A tyrosine on one strand of the target offers a binder two things at once: an aromatic ring to lean on and a partner for hydrogen bonds. The target is a VOC domain-containing protein from Actinoplanes sp. TBRC 11911, possibly a single domain of it, and the binder is a nanobody. All structures and binding outcomes here are computed, and none has been measured.

Target sequence: MQILRTLVRIVVDSLDDSLPLFEDLTDTTGIRFPYREWQIGIAQDFLLVQIPAGTGPAWVIQALCVVDELSETLQTLTDGGAEILRGPTDVPSGRNIIARHSDGMVIEYLLPNADMAKLLQTAG

Starting nanobody: DVQLVESGGGLVQPGGSLRLSCAASGDTSDIVVMGWYRQAPGKQRELVATIASDGRTNYADSVKGRFTISRDNAKNTVYLQMNSLRPEDTAVYYCNAISMDEYLSLFNYWGQGTLVTVSS

Predicted complex (target, then binder):
């Protein structure tokens, strides 16, 4: 089992204030779009989310780890005392597990399908 | 599940114009961004342009002022108007769609690609 790539999710108060810093740090122009009541900005491996009060999900995924397999990943998570919040489940990008770690961090583990693997190759 | 179908590629002389189209079908309600990427022989696939569901656009520096991305929401179709074409624009152009779910997972969909050749 290897983590091939880590994508970070950051809850911010103001996307207008925060996204430019990450654009500068990554030397990229970010992609910005609304989703539901939220505003999303992406700069390279950073996903920033502005969540209006009272509209947030029960938990926020803080990171997405792309992995090369899920069986050993699941074993490692459960042996380490993590709570499996969802999965293993098929999703459009492959199969994932969402786990709450003992320190309270919520992390998504994604085994990419062929289409997502192509994206990761071309982006990397 | 989302399917993307590109059209509009072809052979064009330098300085010419082409318009690419990409029609999205299937579960399109959660598409948050659509865009165009291109891959020239021996090169990595690179971003050309994106358009978000709220109409925000982004362009690669190499195409700014020459290419325009637009969207017809009623048809779930995105267009790339390519003007002042150069031999360096020769590539396979791929349509891309990004969807998101309530857990903030991103899902990428790709078309099969359409070839644009800019040559005398």
């Amino acid at each position: 089992m290897q983590i091939l790539r880590t994508l970070v999710r950051i809850v911010v108060d103001s996307l207008d204030d925060s996204l430019p810093l990450f654009e500068d740090l990554t030397d990229t122009t970010g992609i910005r779009f609304p989703y539901r009541e939220w505003q999303i900005g992406i700069a390279q491996d950073f996903l920033l989310v502005q969540i209006p009060a009272g509209t947030g999900p029960a938990w926020v995924i803080q990171a997405l780890c792309v992995v090369d397999e899920l069986s050993e990943t699941l074993q490692t998570l459960t042996d380490g005392g993590a709570e499996i919040l969802r999965g293993p489940t098929d999703v459009p990008s492959g199969r994932n597990i969402i786990a709450r770690h003992s320190d309270g961090m919520v992390i998504e583990y994604l085994l990419p399908n062929a289409d997502m693997a192509k994206l990761l190759q071309t982006a990397g | 599940d989302v399917q993307l179908v590109e059209s509009g590629g072809g052979l064009v002389q330098p300085g010419g114009s082409l318009r690419l189209s990409c029609a999205a079908s299937g579960d399109t309600s959660d598409i948050v961004v659509m865009g165009w990427y291109r891959q020239a022989p021996g090169k990595q696939r690179e971003l050309v342009a994106t358009i978000a569901s709220d109409g925000r656009t982004n362009y690669a520096d190499s195409v700014k002022g020459r290419f325009t991305i637009s969207r017809d929401n009623a048809k779930n179709t995105v267009y790339l108007q390519m003007n002042s074409l150069r031999p360096e624009d020769t590539a396979v152009y791929y349509c891309n769609a990004i969807s998101m779910d309530e857990y903030l997972s991103l899902f990428n969909y790709w078309g099969q690609g359409t070839l644009v050749t800019v040559s005398s």

Numbering runs sequentially along each chain and follows no antibody scheme. Each round mutates the running best, mostly in its binding loops, CDR1, CDR2 and CDR3. Residues are the nanobody's unless identified as the target's.

## Round 1: Position 100

What happens with tyrosine in place of Met100, in CDR3?

Prediction: The modelled interface deteriorates sharply. Methionine lies against target Phe33, Tyr35 and Ile40, and its backbone hydrogen-bonds to that tyrosine. The mutant cannot be placed reliably on the target, so a poor fit of the rigid, polar-tipped ring is only an inference. The starting design remains the running best.

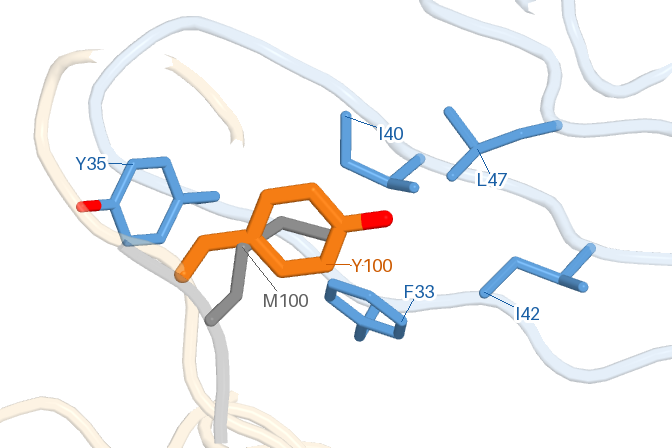
Tyrosine (orange) in place of Met100 (gray), with target Phe33, Tyr35 and Ile40 in blue. Each close-up shows one of several predicted models, with close polar atoms joined by dashes; a bond that most other predictions lack is treated as absent in the text.

## Round 2: Positions 33, 58 and 108

What follows from a mutation in each loop: alanine in place of Val33, threonine in place of Asn58 and glycine in place of Asn108?

Prediction: The design is more likely to bind, by the model, and all three mutations carry forward. Each actually loosens a contact: position 33 with target Ile31 and Phe33, position 58 with the backbone of target Gly30, and position 108 with target Leu119. Meanwhile, framework Tyr37 and Leu47 reach target Thr122 and Thr29, respectively, although Arg45 nears the like-charged target Lys118. Smaller side chains may let the framework settle closer, but no single mutation can take the credit.

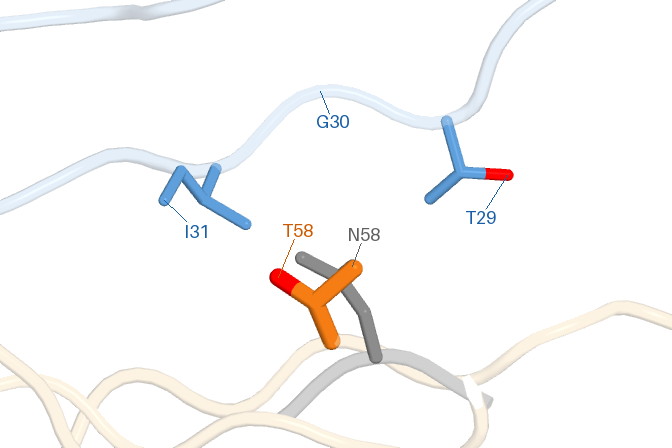
Threonine in place of Asn58, beside target Thr29, Gly30 and Ile31.

## Round 3: Positions 56 and 100

How does the design fare with serine in place of Arg56, in CDR2, and phenylalanine in place of Met100?

Prediction: The modelled interface deteriorates, and the running best stands. Serine removes a positive charge near target Arg32, along with most of the packing there. Phenylalanine keeps methionine's contacts and adds target Leu47. However, Leu106 leaves target Ile42 and Leu47 for a helix, and Glu102 loses its backbone hydrogen bond to target Tyr35. The ring may crowd its own loop.

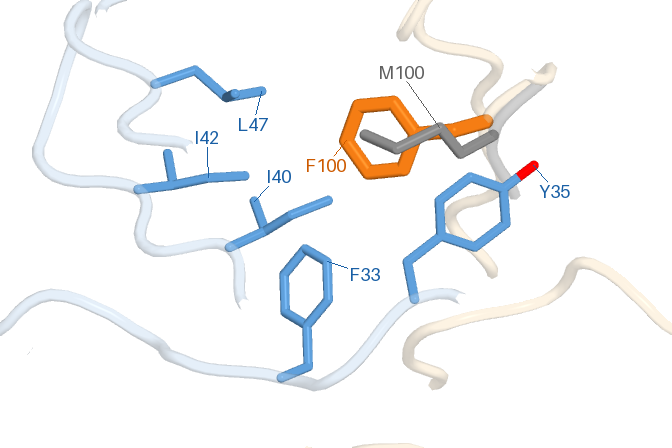
Phenylalanine in place of Met100, among target Phe33, Tyr35, Ile40 and Leu47.

## Round 4: Positions 33, 53 and 107

What about valine in place of Ala33, isoleucine in place of Ser53 and tyrosine in place of Phe107?

Prediction: The design is about as likely to bind as before, by the model, and none of these is kept. Valine regains target Ile31 and Phe33, and isoleucine in CDR2 meets target Pro34. Tyrosine in CDR3 holds target Pro92 and Ser93 but releases Val91, while framework Leu47 leaves target Thr29. Gains and losses may cancel.

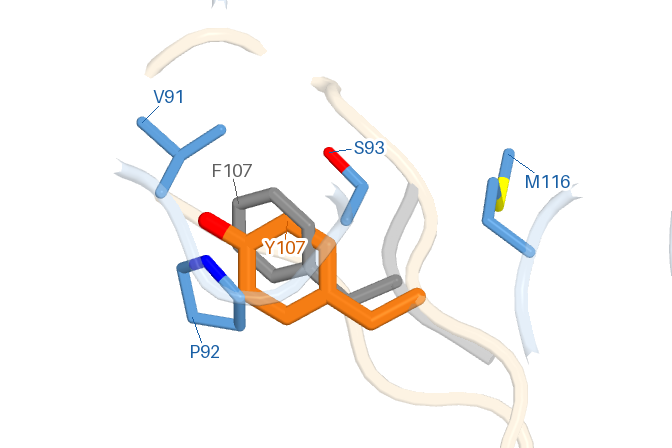
Tyrosine in place of Phe107, near target Val91, Pro92 and Ser93.

## Round 5: Positions 54, 59 and 105

Suppose we put glycine in place of Asp54, leucine in place of Tyr59 and phenylalanine in place of Ser105. What results?

Prediction: The modelled interface deteriorates greatly, and the set is dropped. Beforehand, Asp54 rests on target Pro34, Tyr59 grazes target Thr29, and Ser105 hydrogen-bonds to target Glu108. Phenylalanine's side chain cannot make that bond, but with no dependable structure for the mutant, the cause stays open.

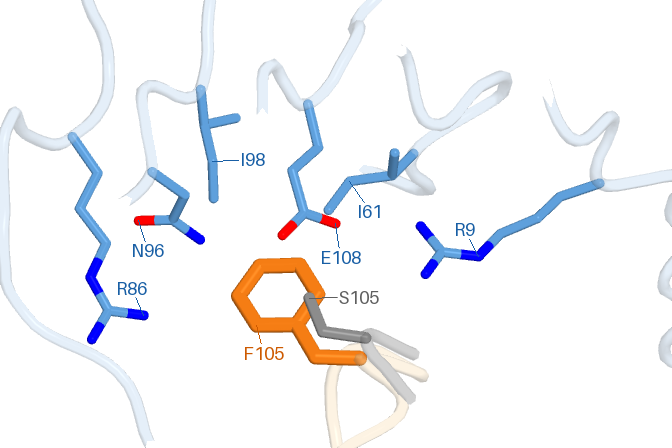
Phenylalanine in place of Ser105, with target Arg9, Asn96 and Glu108.

## Round 6: Position 54

What does glycine in place of Asp54 do alone?

Prediction: By the model, the nanobody is far less likely to bind, so aspartate stays. This CDR2 position now only brushes target Pro34. Elsewhere, packing on target Thr29, Tyr35 and Ile98 is lost, though Glu102 gains a salt bridge to target Arg36. Glycine's flexibility may unsettle the way the binder sits.

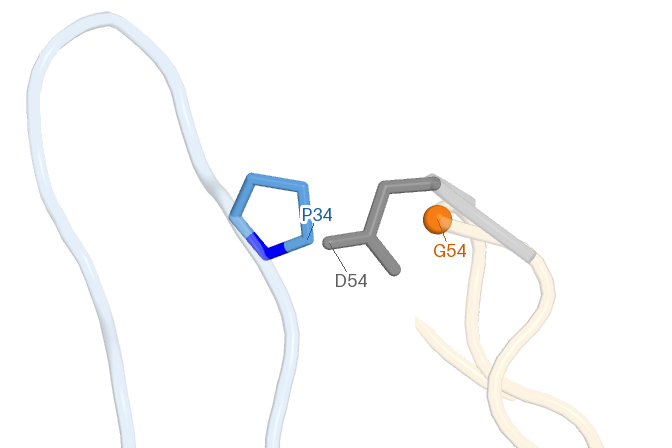
Glycine in place of Asp54, next to target Pro34.

## Round 7: Positions 96 and 105

How does CDR3 respond to tyrosine in place of Asn96 and histidine in place of Ser105?

Prediction: The modelled interface deteriorates severely, and neither is retained. Asparagine hardly reaches target Leu119, whereas tyrosine sits against target Ile31. Histidine preserves the hydrogen bond to target Glu108 and adds packing there and on target Val91. Leu104 loses target Tyr35, but the contacts do not explain so large a decline.

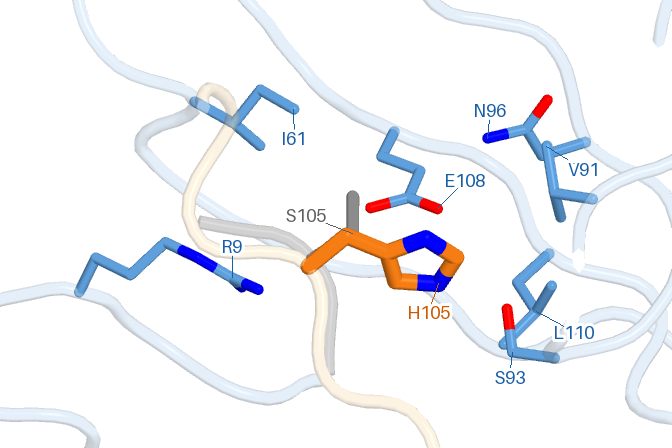
Histidine in place of Ser105, near target Val91, Ser93 and Glu108.

## Round 8: Positions 50 and 56

What if CDR2 carries arginine in place of Thr50 and glycine in place of Arg56?

Prediction: Binding becomes much less likely, by the model, and the running best is unchanged. Arginine touches target Ile31, as threonine does, but glycine gives up target Arg32. Ala52 also loses target Phe33, and Asp101 its backbone hydrogen bond to target Tyr35. New contacts from Asp30 and Glu102 apparently cannot offset a loosened CDR2.

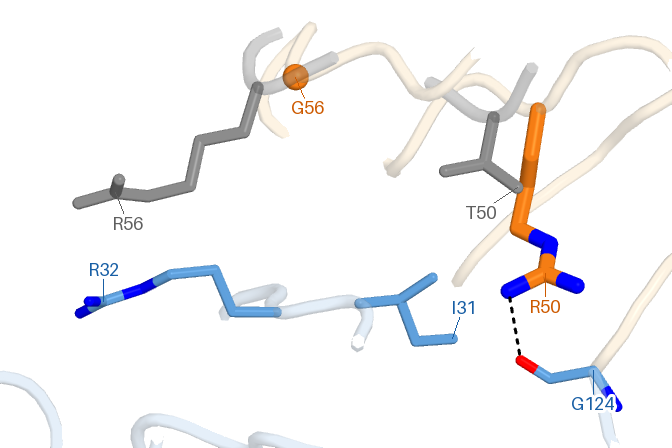
Arginine in place of Thr50 and glycine in place of Arg56, with target Ile31 and Arg32.

## Round 9: Positions 32 and 104

What comes of larger hydrophobic side chains, isoleucine in place of Val32 and phenylalanine in place of Leu104?

Prediction: The modelled interface deteriorates markedly, so both are set aside. In CDR1, isoleucine keeps target Phe33 but loses Tyr35. In CDR3, phenylalanine also leaves target Tyr35, keeping Trp38 and Val49 and adding Ile40 and Val60. Withdrawal from that tyrosine may matter, as may Tyr103 parting from target Ile98.

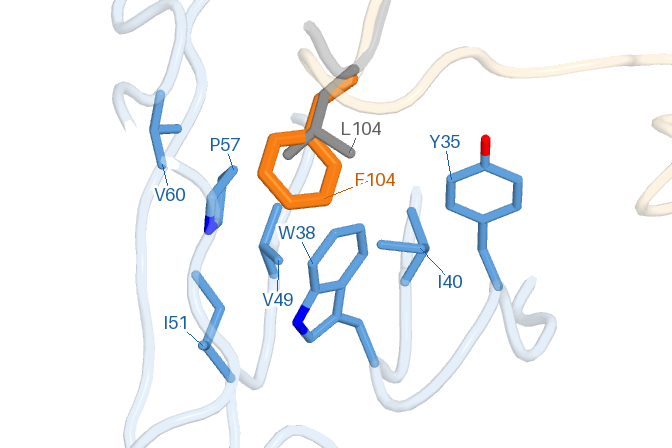
Phenylalanine in place of Leu104, among target Tyr35, Trp38, Val49 and Val60.

## Round 10: Positions 54, 103 and 109

What would you expect from glutamate in place of Asp54, leucine in place of Tyr103 and methionine in place of Tyr109?

Prediction: This variant is less likely to bind, by the model, and is not kept. Glutamate still meets target Pro34. Tyr103 spans target Trp59, Ile61 and Ile98, but leucine reaches only the tryptophan. Methionine abandons target Pro92 and merely skims Asp115. The broad CDR3 rings plausibly cover these nonpolar surfaces better.

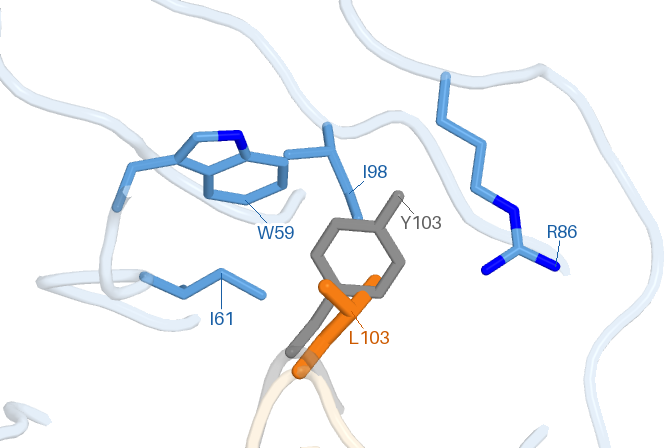
Leucine in place of Tyr103, with target Trp59, Ile61 and Ile98.

## Round 11: Positions 100, 106 and 107

And if CDR3 has leucine in place of Met100, methionine in place of Leu106 and methionine in place of Phe107?

Prediction: The modelled interface deteriorates, leaving the running best as it is. Position 100 loses target Ile40, position 107 loses target Val91, and position 106 trades target Ile42 and Leu47 for Met116 and Leu119. New polar contacts form with target Arg36 and Ile61. Since all three side chains remain hydrophobic, shape probably matters here.

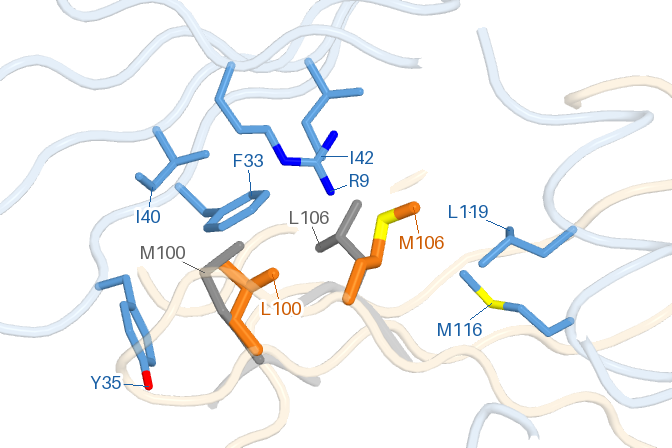
Methionine in place of Leu106 and leucine in place of Met100, with target Ile40, Ile42, Met116 and Leu119.

## Round 12: Position 32

What is the effect of leucine in place of Val32?

Prediction: The modelled interface improves, and leucine joins the running best. It touches target Phe33 and Tyr35 just as valine does, but the binder's Ala33 and Ile98 now also press on that phenylalanine, and Leu106 reaches target Leu119. Closer packing around the ring may outweigh the losses: Met100's backbone hydrogen bond and contacts with target Ile61 and Leu47.

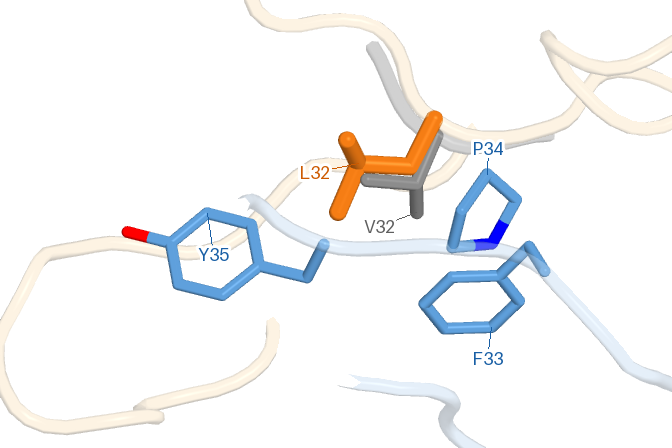
Leucine in place of Val32, beside target Phe33, Pro34 and Tyr35.

## Round 13: Positions 98 and 107

Where do leucine in place of Ile98 and tyrosine in place of Phe107, both in CDR3, take the design?

Prediction: By the model, it is more likely to bind, and both mutations carry forward. Position 98 switches from target Phe33 to Leu119, on a helix. Tyrosine covers target Val91 as well as Pro92 and Ser93, and Tyr103 gains target Ile61 and Leu85, although Trp110 leaves target Thr122. The loop may be seated better overall. Tyr107 also appears in the neutral round 4, and neither mutation is tested alone.

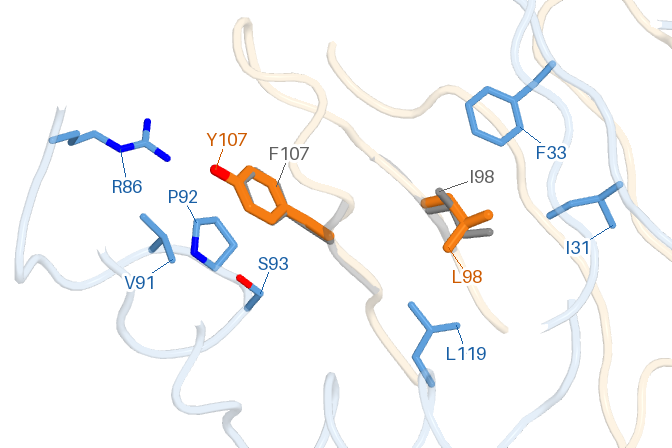
Tyrosine in place of Phe107 and leucine in place of Ile98, with target Phe33, Val91, Pro92 and Leu119.

## Round 14: Positions 52 and 56

How do leucine in place of Ala52 and aspartate in place of Arg56 play out in CDR2?

Prediction: The modelled interface deteriorates steeply, and the pair is discarded. Aspartate could in principle attract target Arg32, yet it finds no lasting partner. Leucine contacts target Ile31 where alanine contacts Phe33. The whole binder shifts, with Asp30 gaining target Tyr35 and Arg36 while Ala33, Leu47 and Thr50 lose packing. Position 52 may have little spare room.

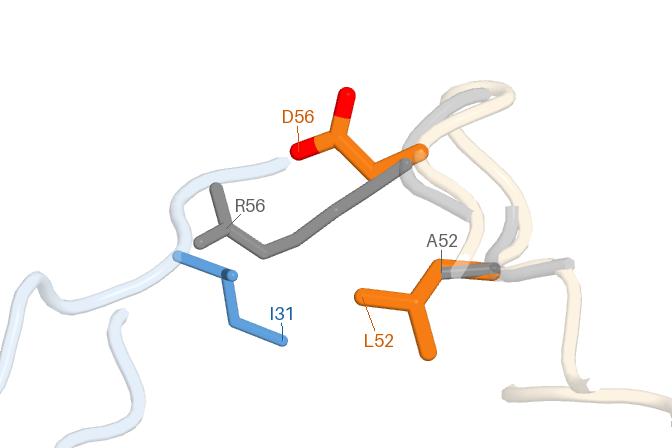
Leucine in place of Ala52 and aspartate in place of Arg56, near target Ile31, with the old binder overlaid on the new pose.

## Round 15: Position 105

What does histidine in place of Ser105 do by itself?

Prediction: The nanobody is less likely to bind, by the model, so serine remains. Histidine keeps the hydrogen bond to target Glu108 and adds one to target Ser93. However, Asp101 loses its salt bridge to target Arg86, and packing on target Ile61 and Lys118 is lost. Fitting the ring in may cost more than its new bond returns.

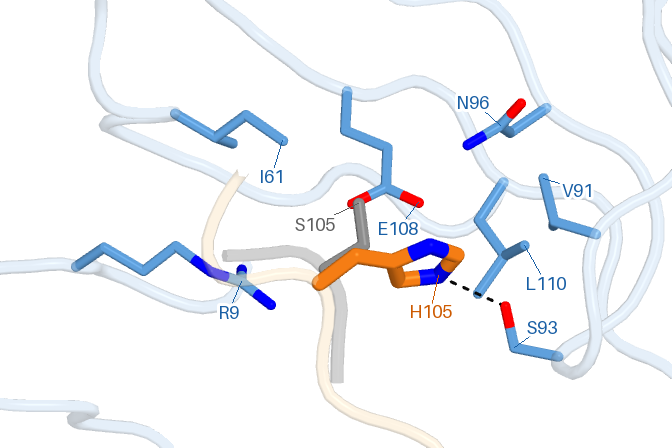
Histidine in place of Ser105, with target Ser93, Asn96 and Glu108.

## Round 16: Positions 102 and 106

What happens to CDR3 with aspartate in place of Glu102 and tyrosine in place of Leu106?

Prediction: The modelled interface deteriorates drastically, and neither mutation is adopted. In the running best, Glu102 makes a backbone hydrogen bond with target Tyr35, and Leu106 lies against target Ile42 and Leu119. The mutant has no trustworthy placement. Tyrosine may be too bulky there, but the two effects cannot be separated.

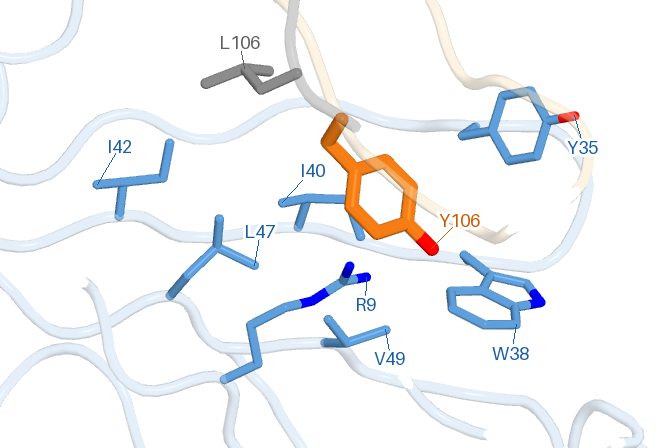
Tyrosine in place of Leu106, near target Ile40, Ile42 and Leu47.

## Round 17: Position 32

What would lysine in place of Leu32 do?

Prediction: Binding is far less likely, by the model, and leucine stays. Lysine still lies along target Phe33 and Tyr35, but Tyr103 loses target Ile61 and Leu85, and Leu104 loses target Val60. Partly burying a charge in this aromatic patch may be costly and may disturb CDR3.

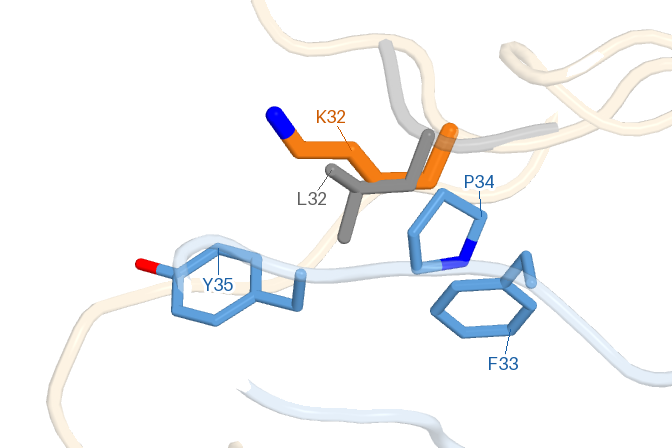
Lysine in place of Leu32, beside target Phe33, Pro34 and Tyr35.

## What this target wants

The overall best is the design from round 13, whose predicted interface is confident and much improved over the start. It has leucine in place of Val32, alanine in place of Val33, threonine in place of Asn58, leucine in place of Ile98, tyrosine in place of Phe107 and glycine in place of Asn108.

Final nanobody: DVQLVESGGGLVQPGGSLRLSCAASGDTSDILAMGWYRQAPGKQRELVATIASDGRTTYADSVKGRFTISRDNAKNTVYLQMNSLRPEDTAVYYCNALSMDEYLSLYGYWGQGTLVTVSS

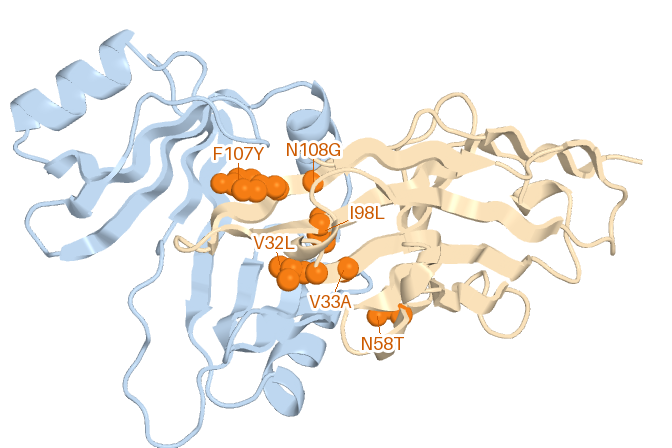
The final complex, with the target pale blue, the binder pale orange and side chains that differ from the start as orange spheres.

The predictions favor uncharged, non-aromatic side chains around target Phe33 and Tyr35: leucine at 32 and methionine at 100, with alanines at 33 and 52. CDR3 carries much of the rest, bonding to target Tyr35 through its backbone. Its favored arrangement has Leu104 against target Trp38 and Val49, Leu98 and Leu106 against target Leu119, and aromatic rings at 103, over target Ile61 and Ile98, and at 107 and 109, over target Pro92. Among polar residues, the predictions favor a small serine at 105 for target Glu108 and aspartate at 54 beside target Pro34.

They disfavor lysine at 32, glycine at 54, tyrosine at 100 and histidine at 105. Every design that replaces Arg56 or Leu106 also fares worse, though always alongside other mutations. Above all, the predictions favor side chains that fit with the surrounding interface, since a contact gained at one position often comes with losses elsewhere.